Nanobody substitutions against a DUF551 domain-containing protein

An aspartate on a helix is the landmark of this site on the DUF551 domain-containing protein, and the starting nanobody's first binding loop, CDR1, gathers hydrogen bonds around it. Elsewhere the site offers a patch of phenylalanines and methionines, a second aspartate in a loop, and several positively charged side chains. Every structure and binding effect described here is predicted by computation, not measured.

Target sequence: MENRWIPVSEKMPEERDSMFAKFKGTSKWKEAMFEKISKDVLVTILFKQSLFVQSAHTVDGKWKNDLLKLGGKVVAWMPLPEPYKEK

Starting nanobody: QVQLVESGGGLVQPGRSLRLSCAASGYISSSSTLAWYRQAPGKQRELVASIFDNGFKFYADSVKGRFTISRDNGKNTVYLQMNSLKPEDTAVYYCNVVSMDYWGQGTQVTVSS

The predicted pose of the binder on its target:
């Protein structure tokens, strides 16, 4: 797969069931829980007219990253590369 | 990948306390959900406690009232305070950032007379 930025308007990261998904619809469900979560990915965040690269993930279709709390917006993402490995 | 190193386990008598630490080798966003799991021999790994990005804490029924999860964002560290330990708490304890698929070696907790 080629590494390219994927606009959020084109596609969102795939999500998997969280460990809390089994509680959905039961008395054990709490407000902070979530059904679905993505793996960490690289994101481009637009914040105060500047673009930043950070990591983030989604929870129930919504982005989680500290700059979003300050008014940033995720505009694109791509999968995290595998770590560099020396021989 | 961020490496997580668990520590603080040991052999203790029932009724005693232990404090587990989990140190991360890299940055962990304050927007991440963090969790402690445990696995006893021959059993599946089970969720013990979680701390969510808004500070809410979840505990398994078997540990509620005895265990406390906390985090120190300045040190990339998660803690599990375990009070009133019982033999049933014997397990390898693991910490995990929920959005990651990485598991460390864990730290052994043994509660025995």
């Amino acid at each position: 797969m080629e590494n390219r930025w994927i606009p959020v308007s084109e596609k969102m990261p795939e999500e998997r069931d969280s460990m809390f998904a089994k509680f959905k619809g039961t008395s054990k469900w709490k407000e902070a829980m979530f059904e679905k979560i993505s793996k960490d990915v690289l994101v481009t965040i637009l914040f105060k007219q500047s673009l930043f690269v950070q990591s983030a993930h989604t929870v129930d279709g919504k982005w989680k990253n500290d700059l979003l709390k300050l008014g940033g917006k995720v505009v694109a993402w791509m999968p995290l590369p595998e770590p560099y490995k020396e021989k | 990948q961020v490496q997580l190193v668990e520590s603080g386990g040991g052999l203790v008598q029932p009724g005693r306390s232990l404090r587990l630490s989990c140190a991360a080798s890299g940055y962990i966003s304050s927007s991440s959900t963090l969790a402690w799991y445990r696995q006893a021999p021959g059993k599946q790994r089970e969720l013990v406690a979680s701390i969510f990005d808004n500070g809410f804490k979840f505990y398994a029924d078997s540990v509620k009232g005895r265990f406390t999860i906390s985090r120190d964002n300045g040190k990339n560290t998660v803690y599990l305070q375990m009070n009133s330990l019982k033999p049933e708490d014997t397990a390898v304890y693991y910490c995990n950032v929920v959005s990651m698929d990485y598991w460390g070696q864990g730290t052994q907790v043994t509660v025995s007379s």

Residues are numbered sequentially along each chain, not by an antibody scheme. The helical aspartate is target Asp66. The binder's CDR2 lies against target Phe20, Phe23, Met33 and Phe34, while CDR3 reaches target Arg16, Lys39 and Asp40. Each mutant is made from the best binder so far, the incumbent, and compared with it.

1. Ser99→Val weakens predicted binding. In CDR3, the serine hydrogen-bonds to target Asp40 and rests against Ile37 and His57. Valine keeps that packing, adds more, and makes a backbone hydrogen bond to target Arg16, but it has no hydroxyl to offer Asp40. The extra contact probably cannot pay for covering a carboxylate while removing its partner.

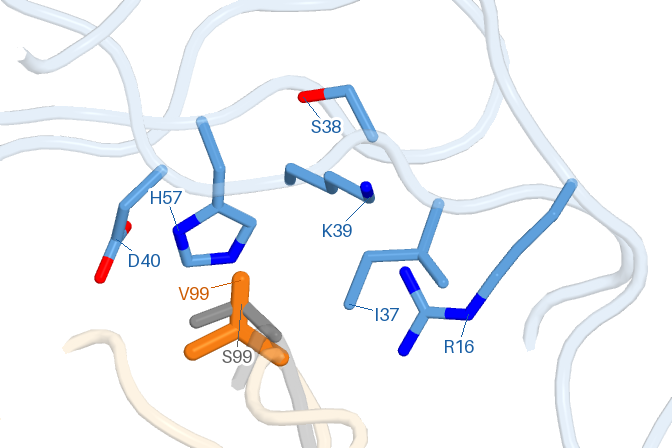
Ser99→Val, with the old side chain in gray, the new one in orange, and target residues including Arg16, Asp40 and His57 in blue. Dashes in these pictures mark polar contacts in a single prediction; the text goes by what most predictions agree on, which may be fewer bonds.

2. Ser30→Lys leaves predicted binding about the same. This CDR1 position loses its side-chain hydrogen bond to target Asp66 but keeps the backbone one. A lysine near an aspartate might be expected to form a salt bridge, yet none appears. Serine stays.

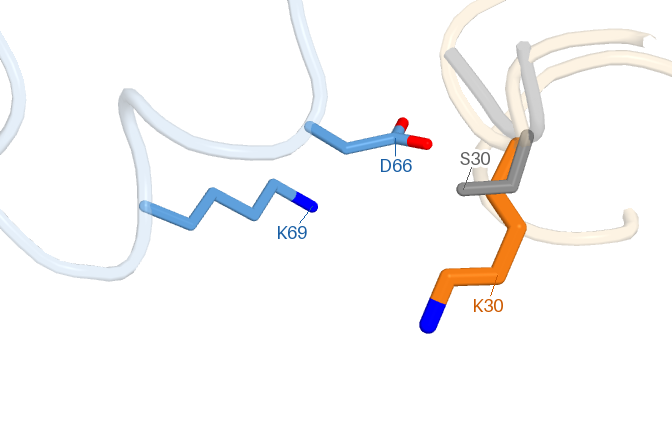
Ser30→Lys beside target Asp66 and Lys69.

3. Ser31→Trp is predicted to impair binding. The CDR1 serine sits against target Lys64 and Asn65 and bonds to Asp66 through both backbone and side chain. Tryptophan touches the same residues without those hydrogen bonds, suggesting that a bulky ring cannot replace the close polar fit.

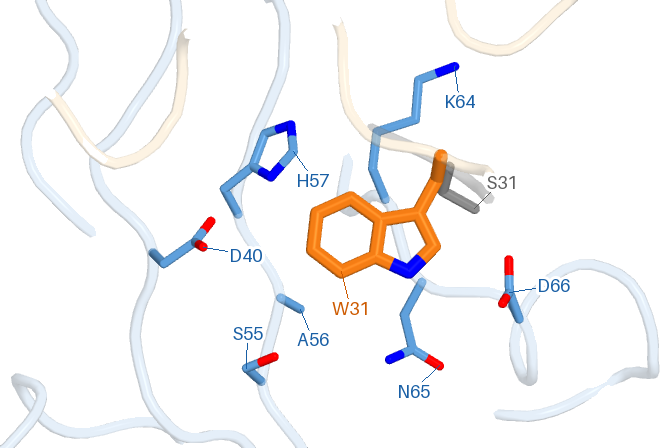
Ser31→Trp with target His57, Lys64, Asn65 and Asp66.

4. With Met100→Arg, predicted binding is essentially unchanged. The CDR3 methionine only grazes target Asp40, whereas arginine lies against it and forms a salt bridge. The cost of stripping water from both charges may cancel the attraction, and the starting design remains the incumbent.

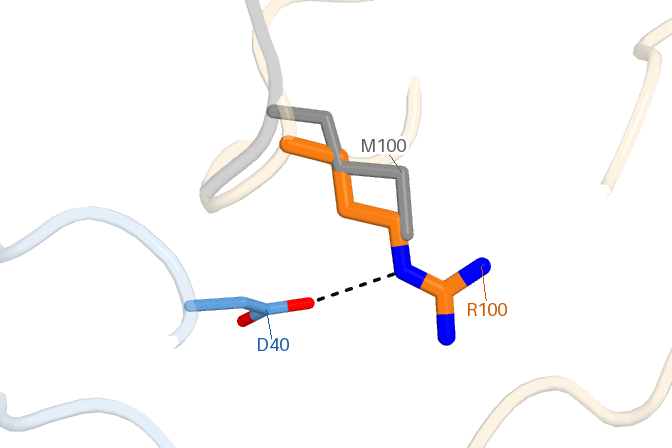
Met100→Arg next to target Asp40.

5. Val98→Pro is predicted to improve binding. Proline preserves this CDR3 position's backbone hydrogen bond to target Arg16 and its contact with Met19, while giving up contact with Phe34. The contacts do not explain the gain, although proline's ring may hold the loop in a suitable shape. This mutant becomes the incumbent.

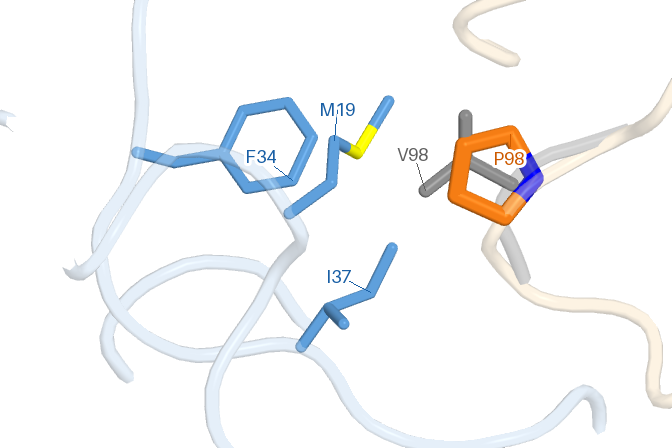
Val98→Pro among target Met19, Phe34 and Ile37.

6. For Ser31→Tyr, predicted binding is weaker. Tyrosine finds no stable contact with the target, so serine's bonds to Asp66 disappear, and the salt bridge from binder Asp53 to target Lys64 goes too. As with tryptophan, the likely problem is a large ring in a space suited to a small polar group.

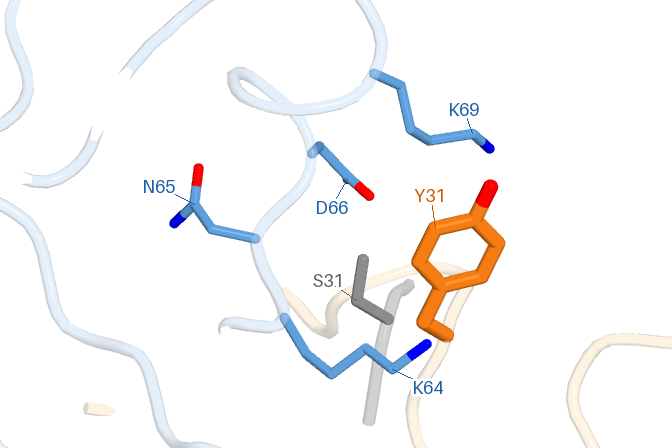
Ser31→Tyr near target Lys64, Asn65, Asp66 and Lys69.

7. Ser30→Asp/Thr33→Leu, both in CDR1, weakens predicted binding. Leucine extends threonine's contact with target Phe34 to Met19 and Phe20. The new aspartate bonds to target Asp66 through its backbone, but puts a negative charge where serine offered a hydroxyl. Repulsion is a plausible cause, though the pairing leaves either substitution open to blame.

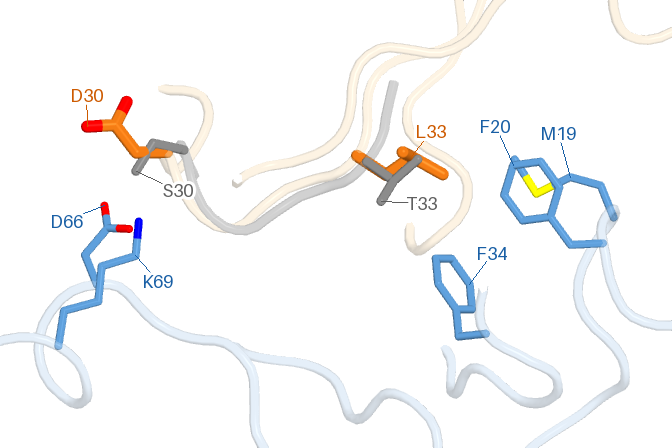
Ser30→Asp/Thr33→Leu with target Met19, Phe20, Phe34 and Asp66.

8. Phe52→Ile/Pro98→Val makes little difference to predicted binding. In CDR2, isoleucine retains phenylalanine's contacts with target Phe20, Ala32 and Phe34 but loses Met33, which binder Phe56 picks up. The restored valine keeps the backbone bond to target Arg16 and touches Met19 and Ile37. Since proline earlier outperformed valine, isoleucine may be compensating, but it is never tested alone. The incumbent keeps Phe52 and Pro98.

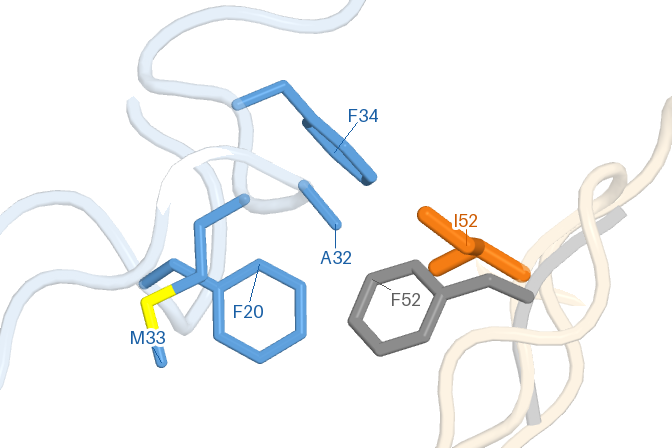
Phe52→Ile against target Phe20, Ala32, Met33 and Phe34.

9. After Ser30→Tyr, predicted binding is much as before. A backbone hydrogen bond to target Asp66 takes the place of serine's side-chain bond. Together with the lysine result, this suggests that position 30 tolerates large side chains because its backbone can do the bonding. The substitution is not carried forward.

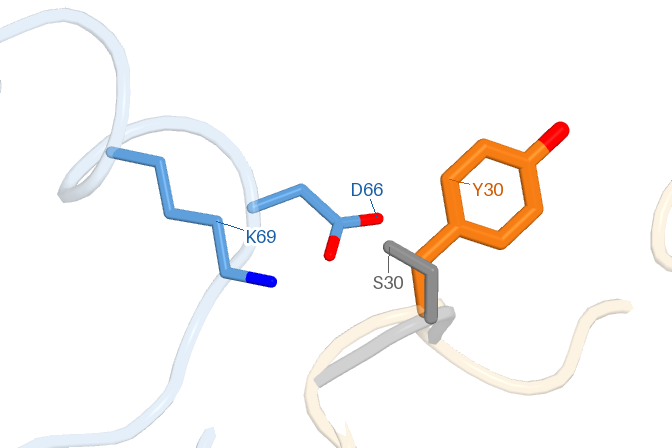
Ser30→Tyr beside target Asp66 and Lys69.

10. Ser99→Phe makes predicted binding much weaker. In the incumbent, serine bonds to target Asp40 both through its hydroxyl and backbone to backbone. Phenylalanine merely leans on Asp40 and His57. Farther away, binder Ser31 loses its backbone bond to target Asp66, and binder Phe52 loses target Phe34. The ring seems to repeat valine's loss of a polar partner while also disturbing the wider fit.

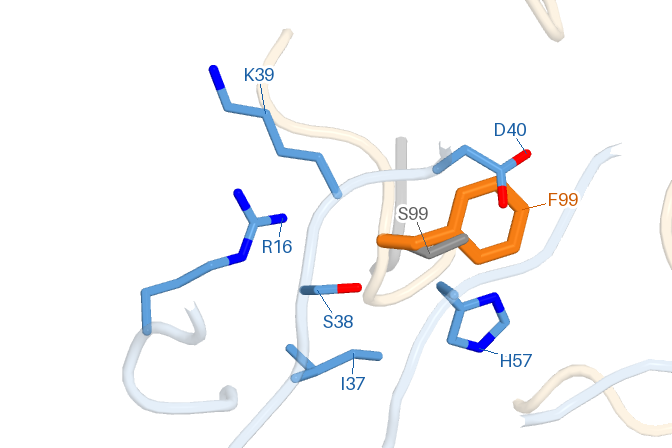
Ser99→Phe with target Arg16, Ile37, Asp40 and His57.

11. Thr33→Phe is predicted to impair binding severely. The ring keeps threonine's contact with target Phe34 and adds Val59, so the contacts give no clear reason for the drop. Limited room under CDR1 is one possibility, consistent with the earlier mutant containing leucine here.

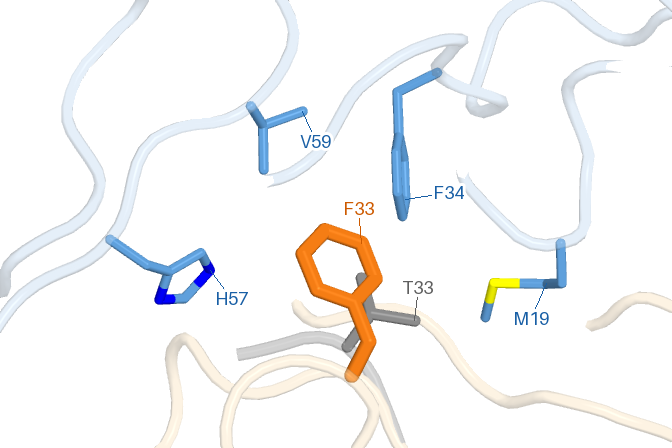
Thr33→Phe among target Met19, Phe34, His57 and Val59.

12. With Asp53→Ile, predicted binding is far weaker. The CDR2 aspartate forms a salt bridge with target Lys64, whereas isoleucine only brushes Lys69. Binder Ser31 also loses its contact with Lys64 and its hydrogen bonds to Asp66. The charge pair therefore appears to support the neighboring CDR1 network as well as supplying its own attraction.

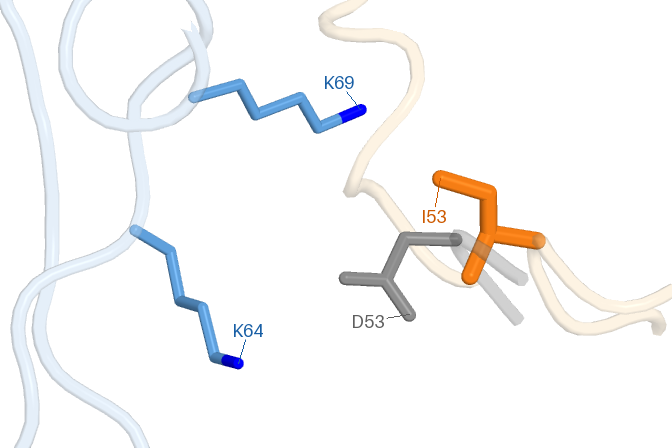
Asp53→Ile near target Lys64 and Lys69.

13. Pro98→Val/Ser99→Glu greatly weakens predicted binding. The complex cannot be modelled with confidence, so it is unknown what replaces the old contacts with target Arg16, Met19, Asp40 and His57. Valine has already been accommodated at position 98, which casts suspicion on glutamate and its like charge near Asp40, but this remains an inference.

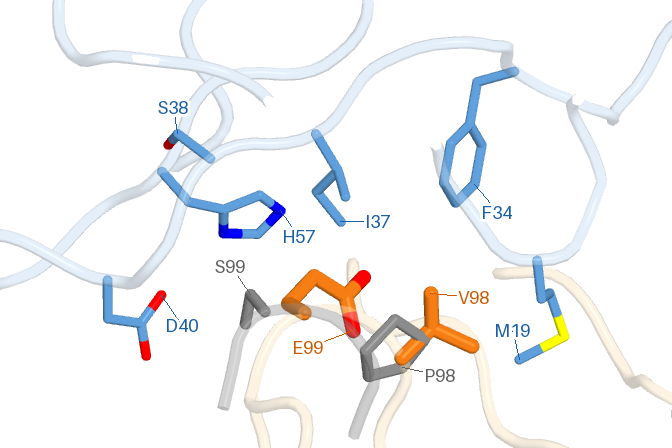
Pro98→Val/Ser99→Glu with target Met19, Ile37, Asp40 and His57.

14. Tyr27→Arg/Ala35→Ile has no appreciable effect on predicted binding. Arginine gives up the CDR1 tyrosine's hydrogen bond to target Asp66 and finds no lasting partner. Isoleucine settles against target Met19 and Phe20, where alanine scarcely reached Met19. A polar loss and a hydrophobic gain may cancel, or both may be minor. Neither substitution is kept.

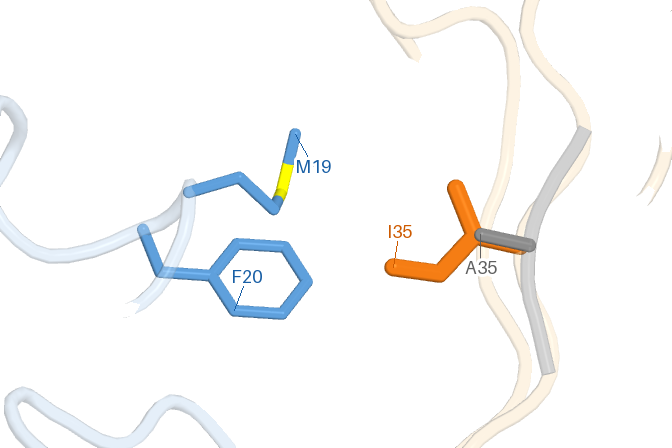
Ala35→Ile beside target Met19 and Phe20.

15. Thr33→Leu/Asp101→Gln is predicted to impair binding. Leucine adds target Phe20 to the existing Phe34 contact. In CDR3, neutral glutamine still touches target Lys39 but loses aspartate's salt bridge. That charge may matter, yet every mutant with a larger residue at position 33 has fared worse, so the cause cannot be assigned.

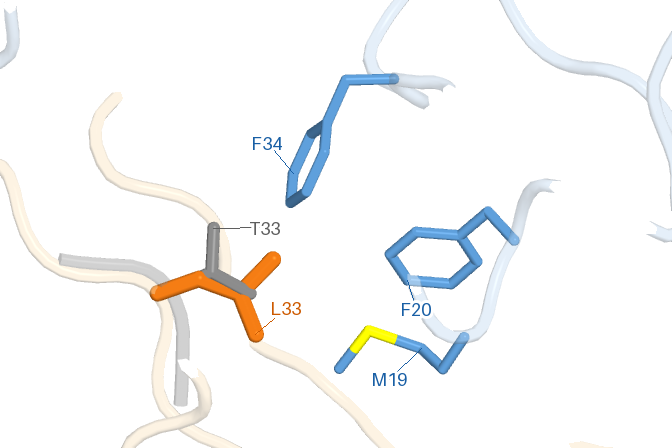
Thr33→Leu against target Met19, Phe20 and Phe34.

16. For Ser32→Tyr/Phe58→Trp, predicted binding is stronger. The CDR1 serine hardly reaches target His57, while tyrosine lies against His57 and Asp40 and hydrogen-bonds to Asp40 and the backbone of Ala56. In CDR2, tryptophan covers the same target Phe20, Phe23 and Met33 as phenylalanine, with a broader ring. Binder Met100 also gains contact with Asp40. Tyrosine's polar reach and tryptophan's surface could both contribute, and the pair passes into the new incumbent.

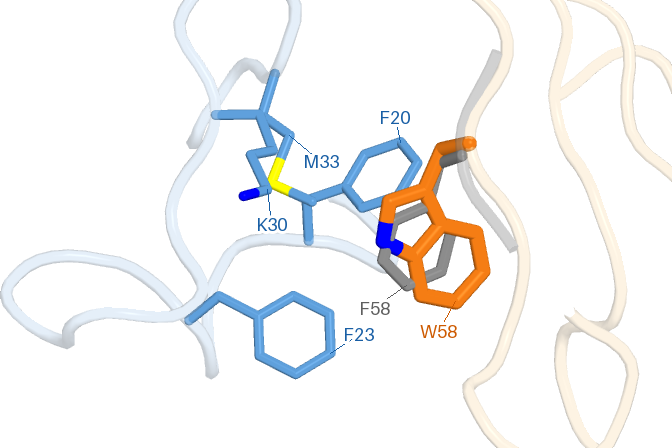
Phe58→Trp with target Phe20, Phe23, Lys30 and Met33.

17. Trp58→Phe/Met100→Tyr gives weaker predicted binding. Both positions keep their partners, target Phe20, Phe23 and Met33 for the first and Asp40 for the second, and binder Asp61 even gains a salt bridge with target Lys28. The result hints that tryptophan's larger ring is useful, but tyrosine at position 100 could equally be responsible. The incumbent stands.

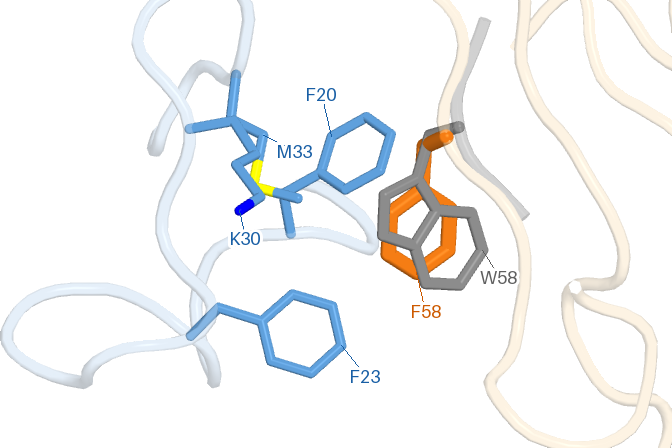
Trp58→Phe with target Phe20, Phe23, Lys30 and Met33.

18. Ser50→Met/Met100→His is predicted to impair binding sharply. In the incumbent, the CDR2 serine just skims target Met19 and Phe20, and binder Met100 rests on target Asp40. The mutant yields no reliable arrangement from which to read new contacts. Methionine at position 50 might crowd the hydrophobic patch, but its effect cannot be separated from that of histidine.

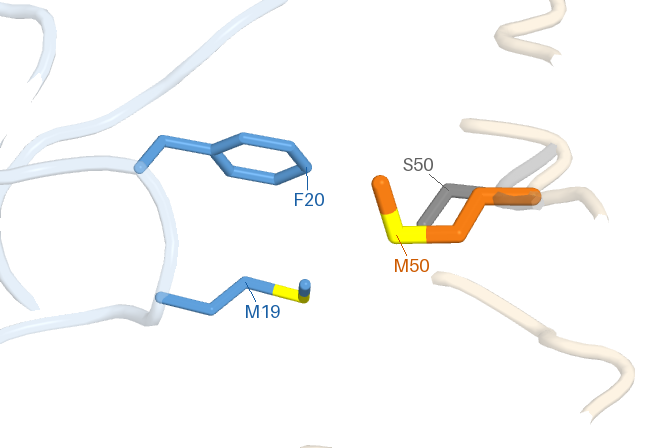
Ser50→Met beside target Met19 and Phe20.

The best design overall is mutant 16, which carries Ser32→Tyr/Phe58→Trp/Val98→Pro relative to the start. Its predicted binding is much stronger than that of the starting nanobody, and confidence in its modelled interface is moderate.

Final nanobody: QVQLVESGGGLVQPGRSLRLSCAASGYISSSYTLAWYRQAPGKQRELVASIFDNGFKWYADSVKGRFTISRDNGKNTVYLQMNSLKPEDTAVYYCNVPSMDYWGQGTQVTVSS

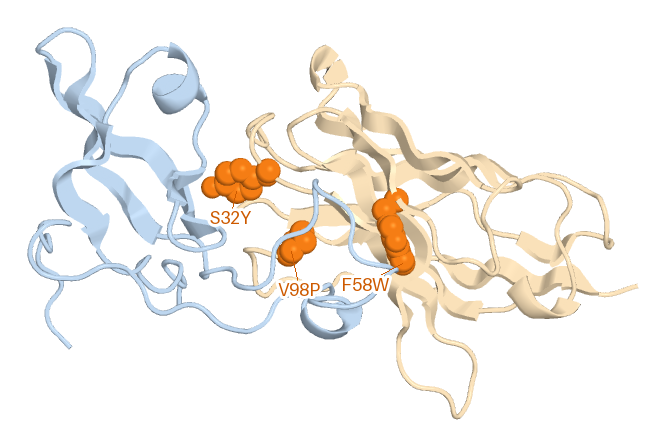
The final complex, with the target in pale blue, the binder in pale orange, and the side chains that differ from the start as orange spheres.

Around target Asp66 and Lys64, the predictions favor a close polar fit: a small hydrogen-bonding serine at binder position 31 and an aspartate at 53. At target Asp40 they favor serine at binder position 99, with proline just before it. Tyrosine at 32, reaching Asp40 and His57, and tryptophan at 58 are favored as a pair. The target's phenylalanine and methionine patch is met by hydrophobic side chains at binder positions 47, 52 and 58. Binder Asp101, which pairs with target Arg16 and Lys39 in the final model, seems worth keeping, although its effect is never isolated.

The predictions disfavor aromatic rings at binder positions 31, 33 and 99, and hydrophobic replacements for Asp53 or Ser99. Less certainly, because the evidence comes from paired substitutions, they discourage acidic residues at 30 or 99, near the target's aspartates, and extra bulk at 50. Added contact alone is a poor guide here, and the favored designs keep their polar partners for target Asp40, Lys64 and Asp66.